Q: What surface does this 63-residue minibinder cover on its target, a 3-oxoacyl-ACP reductase from Pseudomonadota?

Target: MLQLEQKTAVITGASSGIGRSMALAFAREGARVVVNYNNSVARAETVVSEIRSNGGHAVAIQANVGHPDQVENLIRTTQAEFGKIDIWVNNAGADILTGSGAKLSDEEKLHQLIEIDLKGTIACCWALVPVMQGQGRGVIINMSWDLAIHGFHGRNPQMFAAVKAGVLGFSRSFASTYGPVIRVNILAPGWIHTSFTEEMMDRKYYEARISEIPLGRFGTPEDVAEAAVFLASDASSYMTGEMIKINGGLS

Starting binder: RRFDLDSDDEDKRALVDLVREDGGFILYMMSAEQDEEFLKVFRRFSEDEREELRELFRESAKR

Structure prediction before any mutation:
């Protein structure tokens, strides 16, 4: 039996990266998947097409999670399409590192992280309470960061830690408040392999970095996605309010 | 030698600043979309400039 058979899952920010890998893994495990995106319709439709070509079920739905009215519409459209919402993953986040995001002032970067990563997560969770209570059960997964509490050097890490630690604290209180109907757990990735790592690291530097990781390699979006499948499934039915680090033992 | 930060190419300038300020942190949060944006800009540097950027990354990422 597939782990998520006949479940409906929404993944915010699912057009690329970790979100894309979770959408693919959930669909592989039998879920009907909503690929949420804000700006990247072409990437979101590519994810949907890939799921469908493998025999799965998916739709792309636009919403900016920083706007509560758009969160309500995302929920309503999901219910109209698939009838229920069993699983919700809060993965959407602001890009403060590349493109136009890199050019923002520190104040603007902080504002975006607060609005999207923190308040967007809260808005989704709160909007889901009456829905999941009405259904009699629900599962929420919130994305955090493995160093959110311990910190990391830099101005961008200061802002990121603030909002991701906020997500962790909120998630623990939410779990305490809405059990037994709703379970919420937190995924906290570490270092993830990318084209950046390939282009910016020579072999010597790369080997030094993986020697710091007990499992001897960088993680992949798929490593995170497999943990998300476990947390979304009944295999984790006695877990709520827990943060799971997916970082190869780095921290 | 470090890059001339007065370049008229704002995207190159932002990438240099990203590497200088956030070298080690970049390893945590680069999405596929961010990765594509990085590559578009990175490929506009000359090979000599790219090697200087790698050196800057190595220095910054030690923190």
């Amino acid at each position: 039996m597939l782990q998520l058979e006949q479940k409906t899952a929404v993944i915010t920010g699912a057009s690329s990266g970790i979100g894309r890998s979770m959408a693919l893994a959930f669909a592989r495990e039998g879920a009907r998947v909503v690929v949420n995106y804000n700006n990247s319709v072409a990437r979101a439709e590519t994810v949907v097409s890939e799921i469908r070509s493998n025999g799965g079920h998916a739709v792309a739905i636009q919403a900016n999670v920083g706007h509560p009215d758009q969160v309500e519409n995302l929920i309503r459209t999901t219910q109209a399409e698939f009838g229920k919402i069993d699983i919700w993953v809060n993965n959407a986040g602001a890009d403060i590192l590349t493109g136009s995001g890199a050019k923002l002032s520190d104040e603007e970067k902080l504002h975006q992280l607060i609005e999207i990563d923190l308040k967007g997560t809260i808005a989704c969770c709160w909007a889901l309470v009456p829905v999941m209570q009405g259904q009699g059960r629900g599962v929420i997964i919130n994305m955090s960061w493995d160093l959110a509490i311990h910190g990391f050097h830099g101005r961008n890490p200061q802002m990121f830690a603030a909002v991701k630690a906020g997500v962790l604290g909120f998630s623990r209180s939410f779990a305490s408040t809405y059990g037994p109907v709703i379970r919420v757990n937190i995924l906290a990735p570490g270092w993830i392999h990318t084209s950046f790592t390939e282009e910016m690291m020579d072999r010597k530097y790369y080997e030094a970095r993986i020697s710091e990781i007990p499992l001897g390699r960088f993680g992949t979006p798929e490593d995170v996605a497999e943990a998300a499948v476990f947390l979304a499934s009944d295999a984790s039915s006695y877990m709520t309010g827990e943060m799971i680090k997916i970082n190869g033992g780095l921290s | 030698r470090r890059f001339d930060l007065d370049s008229d190419d704002e995207d190159k300038r932002a990438l240099v600043d990203l590497v200088r300020e956030d070298g080690g942190f970049i390893l945590y949060m680069m999405s596929a979309e961010q990765d594509e944006e990085f590559l578009k800009v990175f490929r506009r540097f000359s090979e000599d400039e790219r090697e200087e950027l790698r050196e800057l990354f190595r220095e910054s990422a030690k923190r």

A: It covers loops and helices bearing aromatic and aliphatic side chains, interspersed with polar and charged ones. Every structure and change in binding described here is computed, not measured.

Q: Each step mutates the parent sequence, meaning the best binder so far, and residues are the binder's unless called the target's. Is R43Y a help, a hindrance or neither?

A: A predicted help, and it is kept. R43 has no steady partner, whereas tyrosine lies against target E199 and hydrogen-bonds to it, which probably explains the gain.

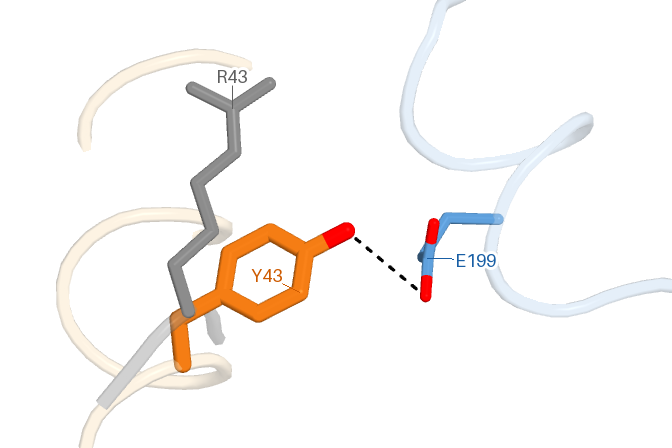
R43Y beside target E199, with the old side chain gray, the new one orange and target residues blue. Here and below, any dashes link polar atoms that lie close in one sampled model; the text follows the consensus of the predictions, so the two can differ.

Q: Does K40R weaken binding?

A: Yes, in the prediction, so K40 stays. Neither side chain holds on to the target, and the contacts offer no clear explanation.

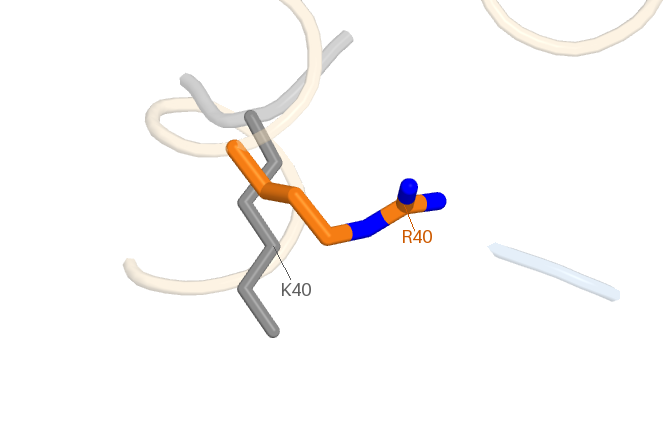
K40R, with no target residue near enough to draw.

Q: Does the E33D, E37D, Y43F variant bind less well than the parent sequence?

A: Yes, it is predicted to bind far less well and is dropped. With no reliable pose, its contacts are unknown. Phenylalanine lacks the hydroxyl for bonding to target E199, and a shorter D33 might miss target S40, but no single mutation can be blamed.

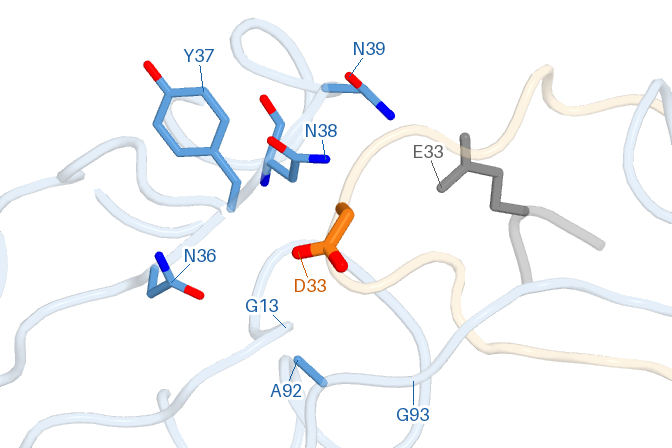
E33D, overlaid on the parent pose, with target residues including N36, Y37, N38 and N39.

Q: Predict the effect of E10D, L27I, M29K and E36D on complex formation.

A: It is predicted to be disfavoured, so the parent sequence stands. I27 still meets target W191 but lacks L27's backbone hydrogen bond to target I192, while K29 brings a charge against the target's hydrophobic L97 and F160. Either could be costly. The shortened acids keep their contacts.

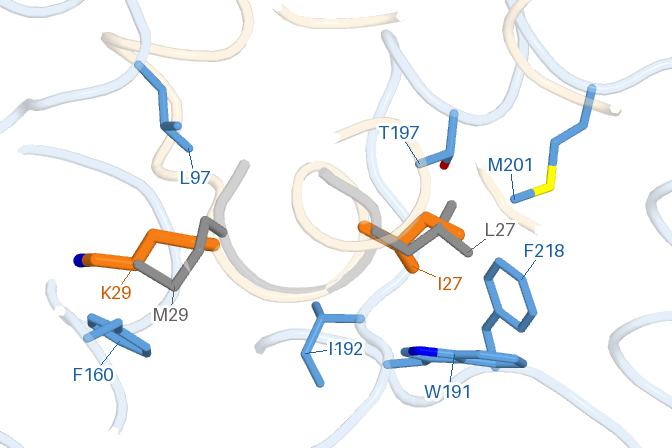
L27I and M29K among target L97, F160, W191 and I192.

Q: What is your verdict on D11Y, Y28K, L53M and R58I?

A: A large predicted hindrance, and none is kept. The variant cannot be placed with confidence. It gives up the acid that pairs with target K103 and the ring nestled among target W145, F152 and W191, where lysine is plausibly a poor fit.

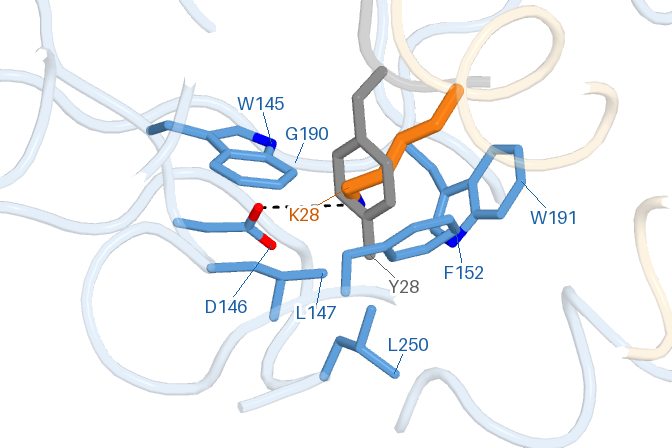
Y28K among target W145, L147, F152 and W191.

Q: Does M30A weaken binding?

A: No, predicted binding looks unaffected, and the parent sequence stays. M30 has no steady contact here and alanine only grazes target I192, so little seems to be at stake.

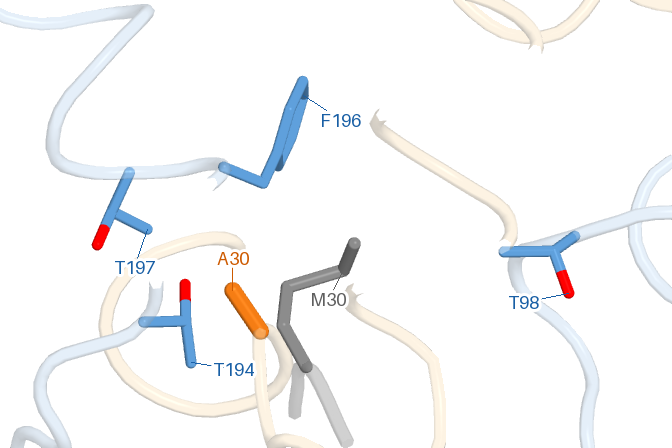
M30A near target T98, T194, F196 and T197.

Q: Does the E21L, D22R, I26V, E33H variant bind less well?

A: Yes, far less well by prediction, and it is discarded. No dependable pose emerges. In the parent sequence, D22 and E33 hydrogen-bond to target N156 and S40, and I26 rests on target F196; disturbing any of these might contribute.

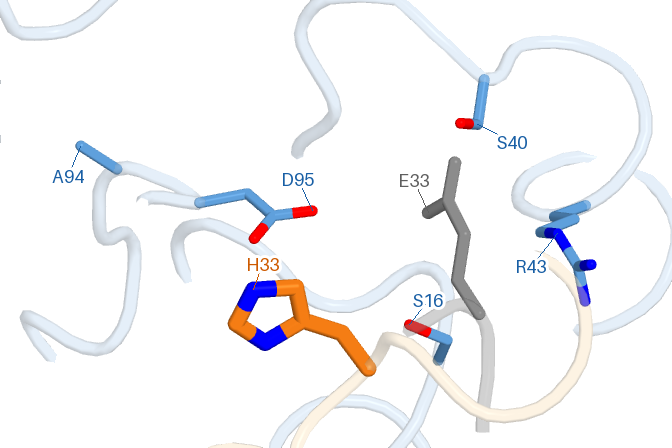
E33H, overlaid on the parent pose, near target S16, S40, R43 and D95.

Q: How should I26Y, E37W, F57M and R58E affect complex formation?

A: It is predicted to be disfavoured, so they are dropped. Y26 still touches target F196, and W37 adds packing around target T98. However, M57 loses the contact F57 makes with target F196, and E58 sits near target D202, where like charges probably repel.

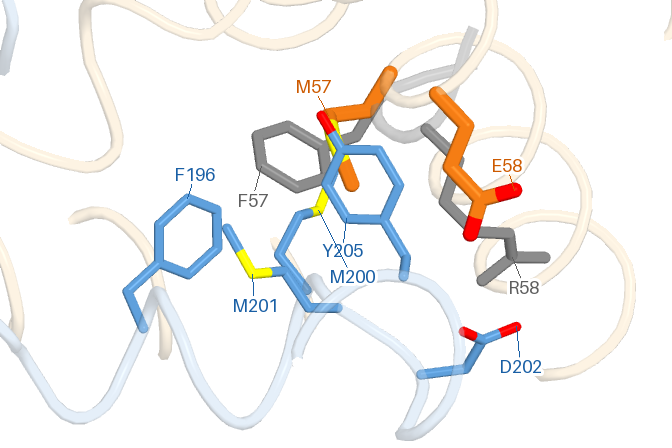
F57M and R58E beside target F196, M200, D202 and Y205.

Q: Are I26L, A32E, D35A and R58K a help, a hindrance or neither?

A: A predicted help, and all carry forward. A35 gives up D35's hydrogen bonds to target S195 and F196 and packs against the latter, while E32 now bonds to target S195, apparently taking over that role. L26 adds contact with target L97, and K58 forms a salt bridge with target D202. Their contributions cannot be separated.

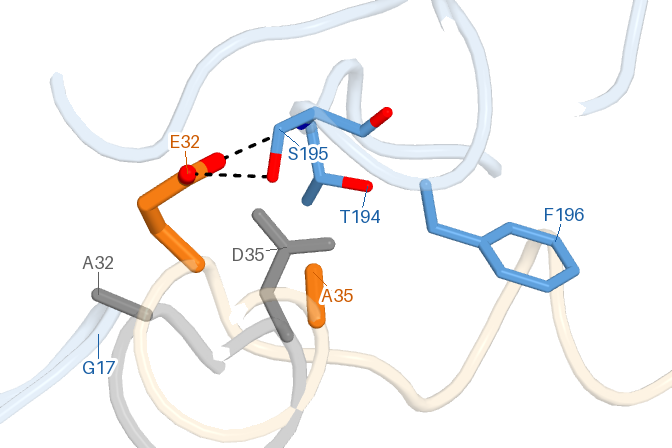
D35A and A32E near target G17, T194, S195 and F196.

Q: Do A14V, F25K, L27F and Y43N weaken binding?

A: Yes, they are expected to, and none is retained. F25 spreads across target W145, F152, N156, P157 and F160, but lysine keeps only target F152, probably leaving hydrophobic surface poorly covered. F27 also loses the backbone bond to target I192, and N43 lets go of target E199.

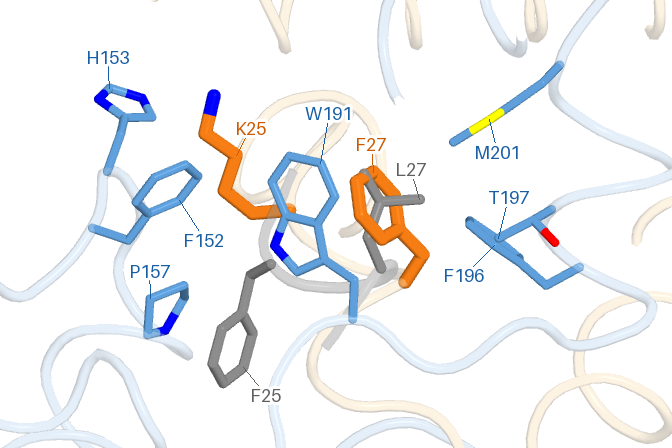
L27F and F25K among target F152, P157, W191 and F196.

Q: Does the M30A, F38M, R54K variant bind less well than the parent sequence?

A: No, it is predicted to bind better and becomes the parent sequence. Position 30 trades target T98 and F196 for target I18 and I192, perhaps because alanine lets the loop settle differently. M38 keeps target F196 and exchanges target M200 for L97, while K54 preserves the salt bridge to target E199. M30A alone is neutral in the earlier step, so it cannot simply take the credit.

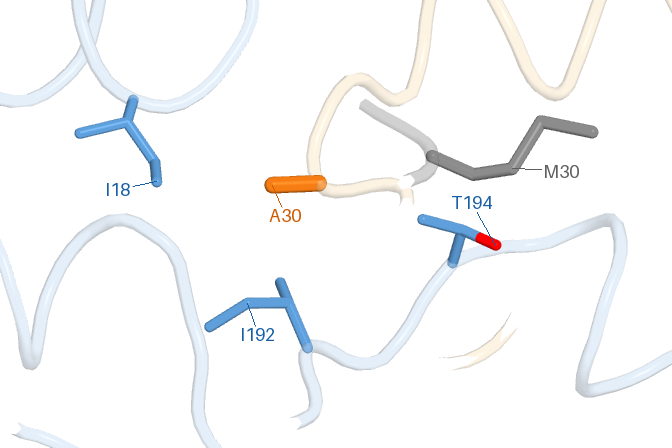
M30A near target I18, I192 and T194, with the old binder overlaid on the new pose.

Q: Predict what V19I, Y28W, A61V and K62D do to complex formation.

A: It is predicted to be favoured, and all are kept. W28 retains tyrosine's aromatic neighbours but hydrogen-bonds to target D146 instead of target W191. Where K62 only brushes target Y205, D62 bonds to it and pairs with target R209, a plausible benefit of reversing the charge. V61 also leans on target Y205, while I19 makes little contact.

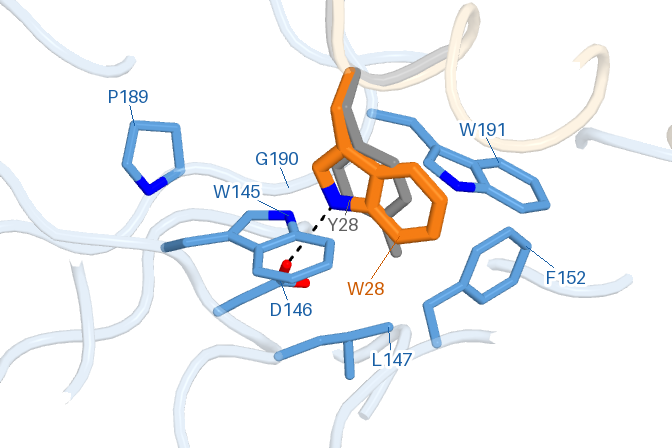
Y28W among target W145, D146, F152 and W191.

Q: Could you give me your verdict on W28Y, E32A, V41I and D62E?

A: A hindrance, as modelled, so the parent sequence stands. Y28 loses the bond to target D146, A32 releases target S195, and E62 no longer pairs with target R209 despite keeping its charge, suggesting that length matters there. Position 41 has no steady contact either way.

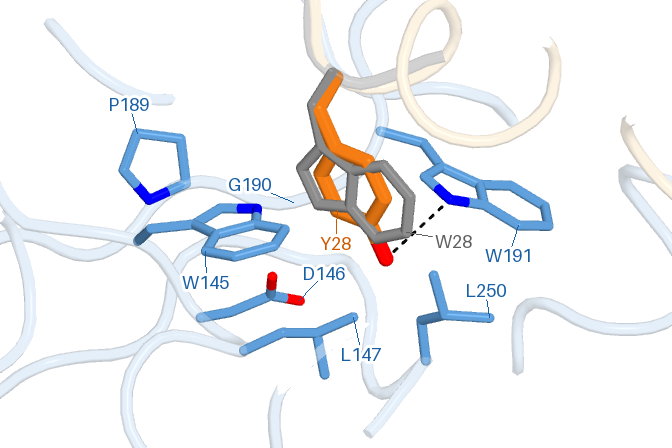
W28Y among target W145, D146, L147 and W191.

Q: Do D11N, W28G and A35S weaken binding?

A: Yes, predicted binding falls, and they are dropped. Glycine has no side chain to fill tryptophan's place against target W145 and W191, a likely cost. N11 reduces the salt bridge with target K103 to a hydrogen bond, although S35 gains a bond to target T194.

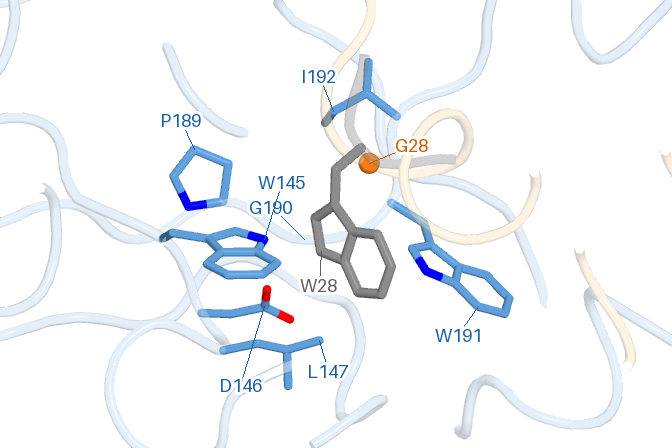
W28G among target W145, D146, G190 and W191.

Q: Does the D22M, L26I, E32D, E33K variant bind less well?

A: Yes, its computed binding is far weaker, and it is set aside. M22 cannot reproduce D22's hydrogen bonds to target N156, I26 loses target L97, and the shorter D32 bonds to target G17 instead of target S195. K33 bonds to target S40 but lies against target R43, which may repel it.

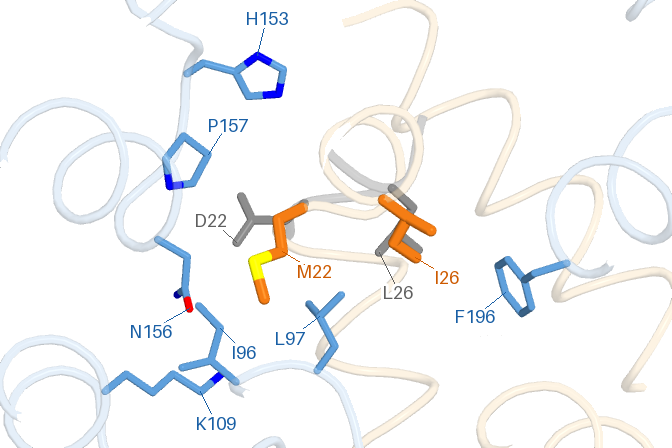
D22M and L26I near target L97, N156, P157 and F196.

Q: What do you predict for complex formation with E10Y, L26W and E32P?

A: It is predicted to be strongly disfavoured, so none is kept. Y10 gains contact with target K103, but P32 loses the hydrogen bonds to target S195. W26 touches target L97 and F196 as leucine does, yet its bulk may displace the nearby binder loop, where A30 loses target I18 and I192. Proline could also be responsible.

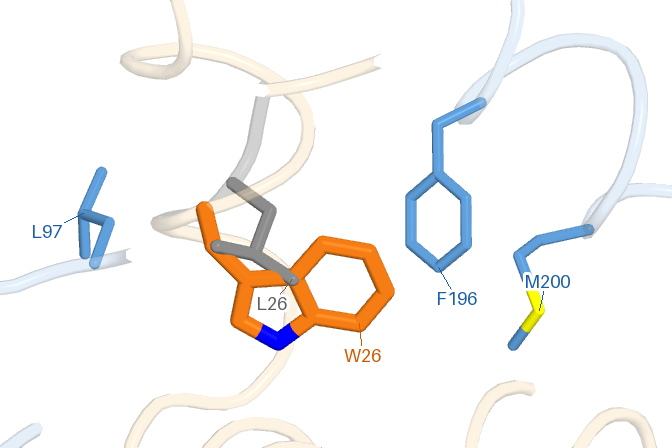
L26W beside target L97, F196 and M200.

Q: Which design is best overall?

A: The one formed by the V19I, Y28W, A61V and K62D step, which also carries I26L, M30A, A32E, D35A, F38M, R43Y, R54K and R58K. It is predicted to bind far better than the start, with a confidently modelled interface.

Final binder: RRFDLDSDDEDKRALVDLIREDGGFLLWMASEEQAEEMLKVFYRFSEDEREELKELFKESVDR

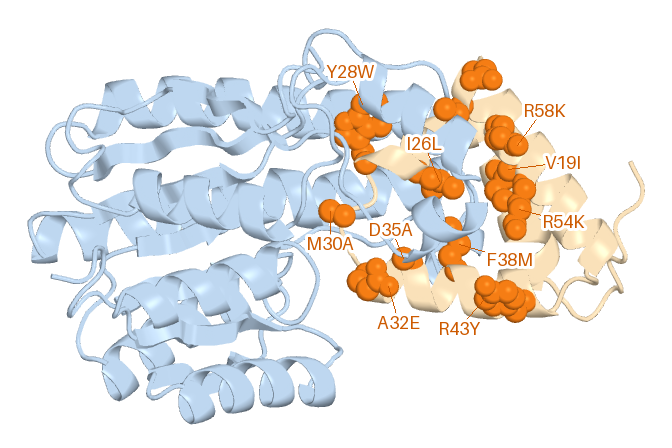
The final complex, with the target pale blue, the binder pale orange and side chains that differ from the start as orange spheres.

Q: What does this target want from a binder?

A: The predictions favour a hydrophobic centre: aromatic F25 and W28 around target W145, L27 against target W191 with its backbone bonded to target I192, and L26, M38 and F57 around target F196. Around that, they favour polar groups with suitable reach: D22 to target N156, E32 to target S195, Y43 to target E199, K58 to target D202 and D62 to target R209.

Most mutations come in groups, so individual preferences are inferences. With that caution, the predictions argue against lysine at 25, 28 or 29, glycine at 28, large rings at 26, replacing D22, an acid beside target D202, and changing the length of the acids at 32 and 62.